The starting design is an antibody Fv set against a mostly helical face of a Clp protease N-terminal domain-containing protein from Gammaproteobacteria. Every structure and binding outcome here is a computed prediction, and none comes from an experiment.

Target sequence: MLRRLNPYCARAMEGAASLCQTRAHAEILPEHWLLKLLEQGEGDLTVLARRYEWDMDAIWQDLLNFLEKLPRSVRSRPQLSDSTQTLMQDAWLRASLAGEEQIRSIHLLMALVDRQSLVRCDGLWPLLTLGVS

Starting design: VH: DVQLQESGPSLVKPSQTLSLTCSVTGDSVSSGGWSWIRKFPGNRLEYMGYVRLGDITFYNPSLKSRISITRDTSKNQYYLDLNSVTTEDTATYYCANLKGHYWGQGTLVTVSA VL: DIVLTQSPATLSVTPGNSVSLSCRASQSVLFFLHWYQQKSHESPRLLIKYADTLESGIPSRFRGRGRGTRFRLSINSVETEDFGMYFCQQRAFLPRTFGGGTKLEIK

Structure prediction before any mutation:
């Protein structure tokens, strides 16, 4: 499944793993991945954020605040959380049904919008959808 | 059209509480986010804090023991309270929306005995 | 707190010429940097969002670029209405911080 990621999503996942290791977080959550996707400043997610005028500051700050509150309990290699694995599976299904061979950040976003329970950061959802209304 | 307007005293004595009001028209203070910024003599700007949707607040650590930002949706206003002021709190105070699109005109507050 | 260092402190220019203003951050703020203009006796006016995105209603002679720790604001063919103070603001880390400003004045 990881080999299905486009270069942009793959770099963000590597960054998420590195962040987890540095912060001694046990699992790579969708919030780690999303933070690193936004950090790169390019790709579908960032283009959509700018086009639909999302409050990128609030998204960024909410993700940072959430991740800083996670327990620092393990210094071994972090594992993908169940939520991150499900997100990747849902995004792959979307890419496959669209006839694409790689997962793009738009597939991740749509999978997140359709299954919001994958994300524990409470304030995120009003911020991700407000630009469309 | 969104407009913000600061109101409050122009002169405050040391040790008192500085209280300012921002009146908002053209948008609701119950949505989005609303901030206070001040500009000291010499053109130095300081971000004081904000309140936003969900009653989420942030206060600059340099001020967090003295600052409170609240809102009243029935009046469509939000407020700054800064306790125990000193002459170093003399500045022009601005209200602004969180994204920075709209600013009030600013109000000069002088702290002196 | 993130320190933003703006240079030069004062920039004198003849209308019609182009200028470039610098903002340097003490650590990476990614692209979370805004530019504001403030004329005498006026409130700050948002010019550029997120390093390079022009705010609605701002003339296209303004252009922002940069990422990380180094940012620039360019004004192509300065007009008389452009004279005043320019501030950068980082929004990546709380508290949000402003640079010390660049005064753009007539030569």
């Amino acid at each position: 499944m990881l080999r299905r990621l486009n270069p942009y999503c793959a770099r963000a996942m590597e960054g998420a793993a590195s962040l987890c290791q540095t912060r001694a977080h046990a699992e790579i959550l969708p919030e780690h991945w999303l933070l690193k996707l936004l950090e790169q400043g390019e790709g579908d997610l960032t283009v959509l954020a700018r086009r639909y005028e999302w409050d990128m500051d609030a998204i960024w700050q909410d993700l940072l605040n959430f991740l800083e509150k996670l327990p620092r309990s393990v210094r071994s290699r972090p594992q993908l959380s169940d939520s991150t694995q499900t997100l990747m599976q849902d995004a792959w299904l979307r890419a496959s049904l669209a006839g694409e061979e790689q997962i793009r950040s738009i597939h991740l976003l749509m999978a997140l919008v359709d299954r919001q329970s994958l994300v524990r950061c409470d304030g995120l959802w009003p911020l991700l959808t407000l630009g469309v209304s | 059209d969104v407009q913000l307007q600061e109101s409050g005293p122009s002169l405050v004595k040391p040790s008192q509480t500085l209280s300012l009001t921002c009146s908002v028209t053209g948008d609701s203070v119950s949505s989005g986010g609303w901030s206070w910024i001040r500009k000291f003599p010499g053109n130095r700007l300081e971000y004081m804090g904000y309140v936003r949707l969900g009653d989420i607040t942030f206060y600059n650590p340099s001020l967090k023991s003295r600052i409170s930002i609240t809102r009243d949706t029935s009046k469509n206003q939000y407020y700054l309270d800064l306790n125990s002021v000193t002459t170093e709190d003399t500045a022009t105070y601005y209200c602004a929306n969180l994204k920075g699109h709209y600013w009030g005109q600013g109000t000069l507050v002088t702290v002196s005995a | 707190d993130i320190v933003l260092t703006q240079s030069p402190a004062t920039l004198s220019v003849t209308p019609g010429n182009s200028v470039s203003l610098s903002c340097r951050a003490s650590q990476s703020v990614l692209f979370f940097l805004h530019w504001y203009q403030q004329k005498s006796h006026e409130s700050p006016r948002l010019l550029i969002k997120y390093a390079d995105t022009l705010e609605s209603g701002i003339p296209s002679r303004f252009r922002g670029r940069g990422r990380g720790t180094r940012f620039r604001l360019s004004i192509n063919s300065v007009e008389t209405e452009d004279f005043g103070m320019y501030f950068c603001q980082q929004r990546a880390f709380l508290p949000r911080t402003f640079g010390g400003g660049t005064k753009l004045e007539i030569k």

Binder residues are marked HC (heavy chain) or LC (light chain) and numbered sequentially along each chain, without an antibody numbering scheme. The light chain supplies most of the interface. LC L30, F31 and F32 lie against a patch formed by target E39, G41, M56 and W60, while LC Y50, R67 and A92 make hydrogen bonds to the target. Salt bridges join LC R91 and R96 to target D57, LC D52 to target R50, and HC R52 to target D62. Each round tests one replacement against the parent, the best design so far.

Should we expect LC A92L to leave binding intact, or change it?

Result: It changes predicted binding, much for the worse. LC A92, in CDR-L3, hydrogen-bonds through its backbone to target W60 and Q61. With leucine there, the Fv cannot be placed reliably on the target. A backbone held this close may leave little room for a larger side chain.

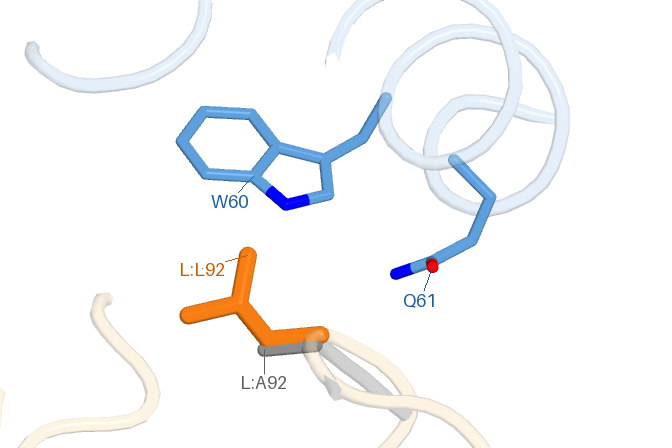
LC A92L near target W60 and Q61, with the old side chain in gray, the new one in orange and target residues in blue. Each close-up shows one of several predicted models, with close polar atoms joined by dashes; the discussion ignores those that don't recur across predictions.

What verdict describes the binding consequence of LC A92V?

Result: Decline, in the prediction, though less steep than with leucine. Valine keeps the backbone hydrogen bond to target Q61 and rests against W60, but no longer hydrogen-bonds to it. Together, the two replacements suggest that this position suffers more as bulk is added. Alanine stays.

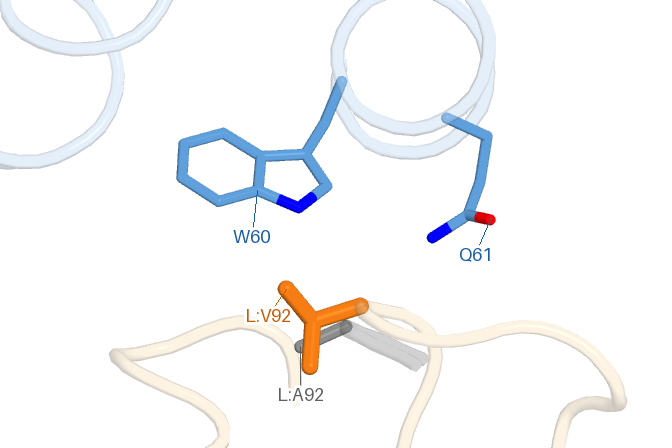
LC A92V beside target W60 and Q61.

Is HC R52I affinity-enhancing, affinity-reducing or neutral?

Result: Strongly affinity-reducing, as modelled. HC R52 reaches from CDR-H2 to form a salt bridge with target D62. Isoleucine has neither the charge nor the length for that, which may be why the variant finds no dependable binding position.

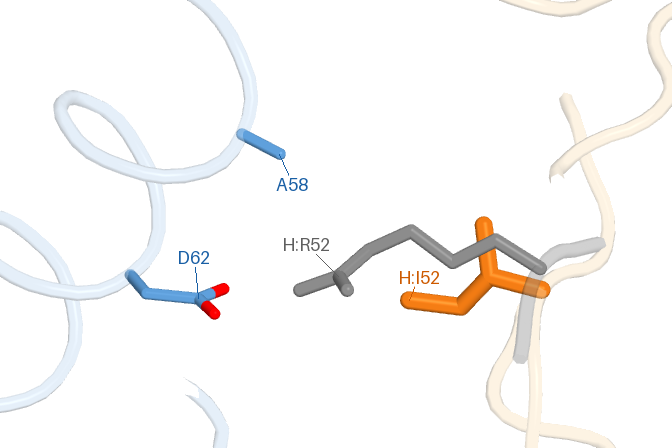
HC R52I laid onto the parent's pose, with target A58 and D62.

Can LC F31Y be regarded as beneficial for engaging the target?

Result: Yes, it is predicted to be beneficial, and the variant becomes the parent. In CDR-L1, the phenylalanine lies against target G41 and M56. Tyrosine stays against G41 and adds a hydrogen bond to the backbone of target L38. Elsewhere, LC Y50 gains a hydrogen bond to target D57. The likely advantage is that tyrosine preserves the aromatic ring while offering a hydroxyl to a backbone group within reach.

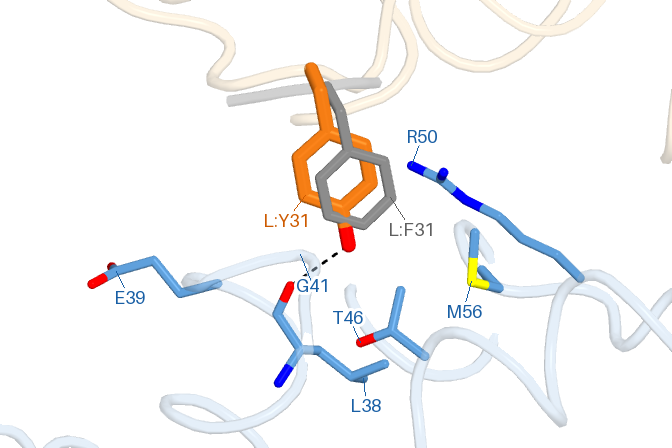
LC F31Y among target L38, E39, G41 and M56.

Does HC H101Y leave binding as it is, or alter it?

Result: It leaves computed binding about the same, and the parent stands. HC H101, in CDR-H3, only grazes target E53, and tyrosine makes no lasting contact. The position appears too peripheral for a bigger ring to matter.

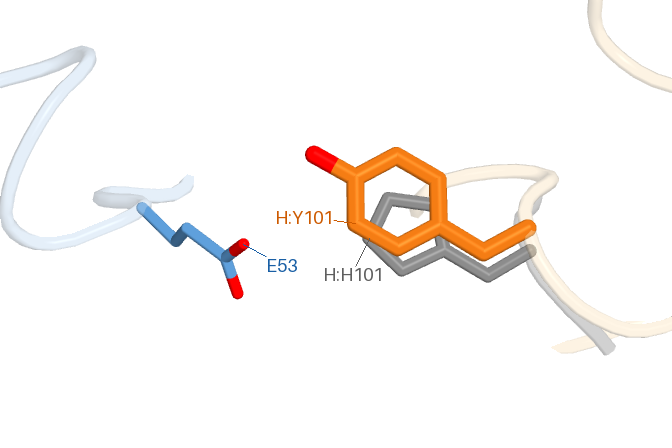
HC H101Y with target E53.

What does HC R52V mean for binding?

Result: Decline, by the prediction. In this parent, the arginine rests on target A58 as well as pairing with D62, whereas valine holds on to neither. The effects reach the other chain: LC A92 loses its backbone hydrogen bond to target Q61, and LC R96 its salt bridge with target D57. LC H34 gains a hydrogen bond to that same aspartate, apparently too little to compensate.

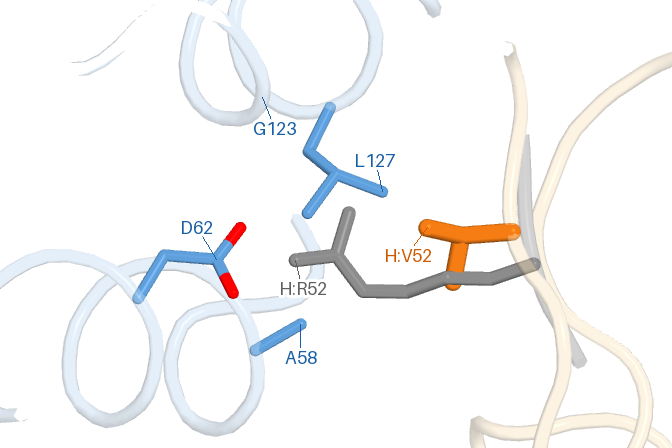
HC R52V with target A58, D62, G123 and L127.

How should we classify HC L53S: as raising affinity, lowering it or neutral?

Result: Neutral, as computed, so leucine is retained. HC L53, in CDR-H2, sits against target P126, which the smaller, polar serine merely brushes. That hydrophobic contact seems to contribute little: a residue can touch the target without being important.

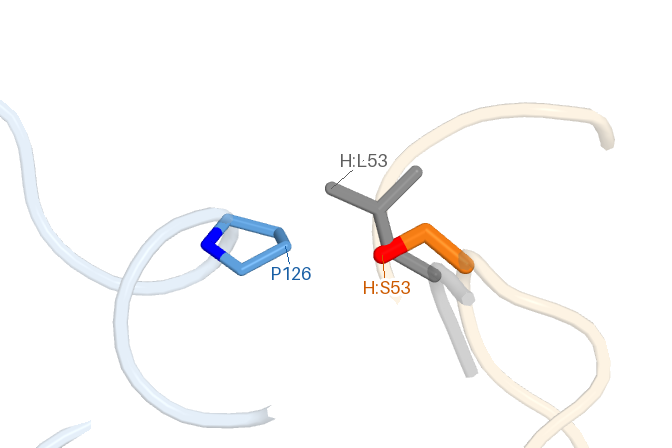
HC L53S beside target P126.

Does LC F32A help the Fv engage its target?

Result: No, it is predicted to be highly detrimental. The ring of LC F32, in CDR-L1, presses against target M56 and W60, whose sulfur-bearing and aromatic side chains are natural partners for phenylalanine. With only a methyl group left, no trustworthy complex emerges. The ring probably serves as a hydrophobic anchor.

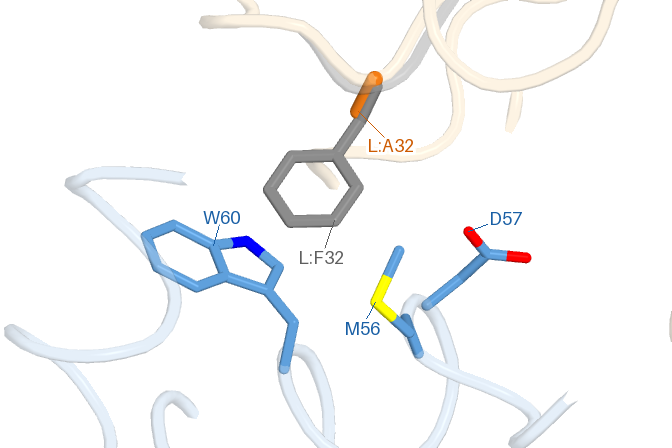
LC F32A laid onto the parent's pose, with target M56, D57 and W60.

Would you expect binding to stay the same with HC R52A, or to shift?

Result: Modelled binding shifts, far for the worse. Alanine gives up both the packing against target A58 and the salt bridge with D62, and makes no persistent contact of its own. Such a small side chain is unlikely to crowd anything, so the cost probably lies in losing what arginine provides.

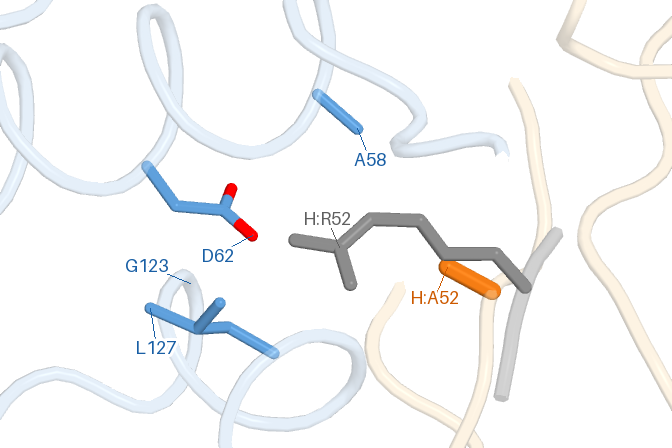
HC R52A with target A58, D62, G123 and L127.

Which verdict sums up the effect of HC R52Y on binding?

Result: Decline is the prediction. Tyrosine still lies against target A58, but it cannot form a salt bridge with D62. Isoleucine, valine, alanine and tyrosine all lack the positive charge and all fall short, which points to that pairing as the common loss. The contacts do not explain why valine fares less badly than alanine or isoleucine.

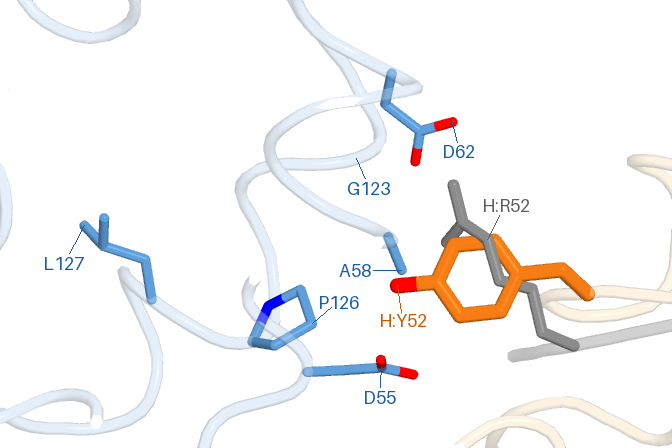
HC R52Y among target D55, A58, D62 and P126.

Where does LC F32V belong: affinity-enhancing, affinity-reducing or neutral?

Result: Affinity-reducing, by a wide computed margin. As with alanine, removing the ring that covers target M56 and W60 leaves no convincing placement for the Fv. Valine is hydrophobic but short and branched, so this patch seems to need the reach and flat face of the ring as well.

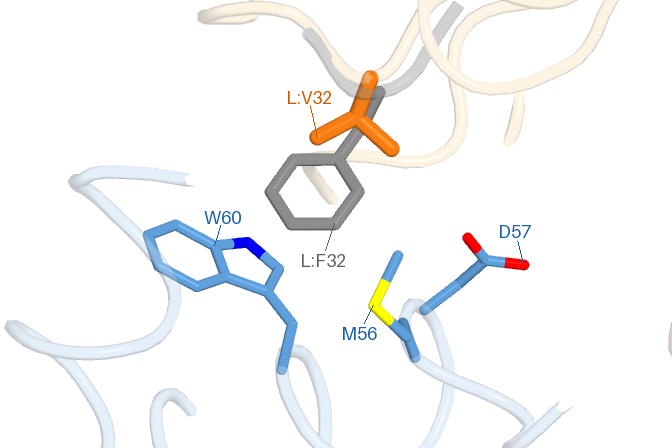
LC F32V laid onto the parent's pose, with target M56, D57 and W60.

Can we count HC L98R as beneficial for binding?

Result: Yes, it improves predicted binding, and this variant, which also carries LC F31Y, becomes the parent. In CDR-H3, the leucine only skims target D55 and A58. Arginine packs against A58 and forms salt bridges with target D55 and D57. A long, positive side chain suits this acidic stretch, and the new pairings appear to outweigh the loss of the backbone hydrogen bond from LC A92 to target Q61.

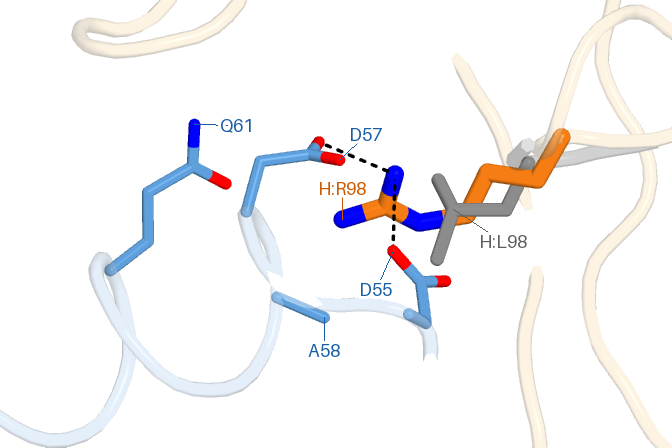
HC L98R with target D55, D57, A58 and Q61.

Should LC Y31I leave binding intact, or change it?

Result: It is expected to change it for the worse. In the parent, LC Y31 hydrogen-bonds to the backbone of target L38 and nestles against L38, G41 and M56. Isoleucine manages only a glancing contact with M56. Hydrophobic character alone does not seem to substitute for the ring and its hydroxyl.

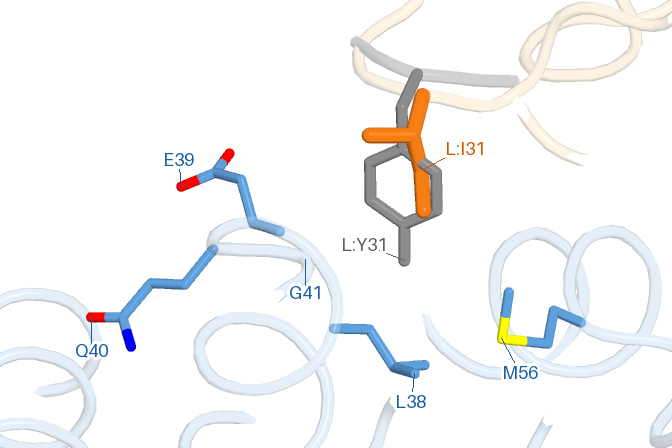
LC Y31I among target L38, G41 and M56.

What is the verdict on binding for LC Y31T?

Result: Decline, as modelled. Threonine loses the tyrosine's hydrogen bond and packing and finds no stable partner on the target. LC R67, in the framework, also loses its hydrogen bond to the backbone of target E39. Threonine has a hydroxyl too, but presumably on too short a side chain to reach target L38. Tyrosine stays.

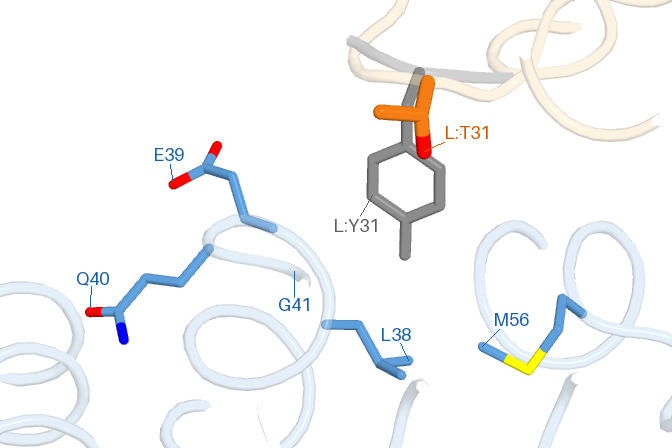
LC Y31T among target L38, E39, G41 and M56.

The best design overall carries LC F31Y and HC L98R. It is predicted to bind far better than the starting design, and its interface is modelled with confidence.

Final design: VH: DVQLQESGPSLVKPSQTLSLTCSVTGDSVSSGGWSWIRKFPGNRLEYMGYVRLGDITFYNPSLKSRISITRDTSKNQYYLDLNSVTTEDTATYYCANRKGHYWGQGTLVTVSA VL: DIVLTQSPATLSVTPGNSVSLSCRASQSVLYFLHWYQQKSHESPRLLIKYADTLESGIPSRFRGRGRGTRFRLSINSVETEDFGMYFCQQRAFLPRTFGGGTKLEIK

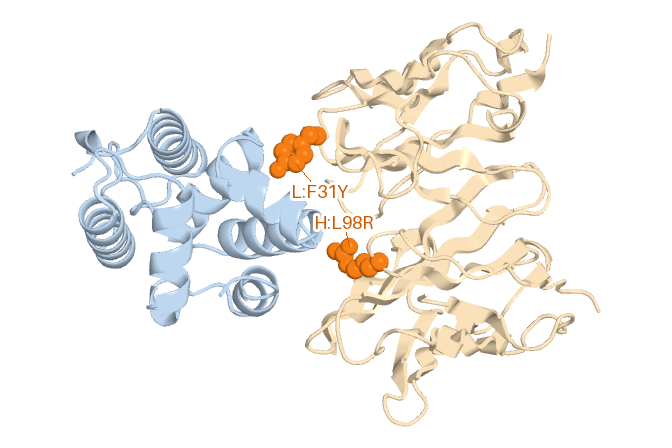
The whole final complex, with the target in pale blue, the binder in pale orange and the side chains that differ from the start as orange spheres.

So what does this target want from a binder? The predictions favor long, positive side chains facing its aspartates: arginine at HC 52 for target D62, and at HC 98 for target D55 and D57. They also favor aromatic rings in CDR-L1: phenylalanine at LC 32 to cover target M56 and W60, and tyrosine at LC 31 to combine packing with a hydrogen bond to the backbone of target L38. LC 92 does best as a small alanine, its backbone close to target W60. LC Y50, R91 and R96 also engage target D57, and LC D52 pairs with target R50, though no round tests these positions.

The predictions disfavor uncharged residues at HC 52, smaller nonaromatic ones at LC 31 and 32, and added bulk at LC 92. The replacements tried at HC 53 and HC 101 make little difference. The computed gains come where a side chain already near the target is given the length and chemistry to meet a specific partner.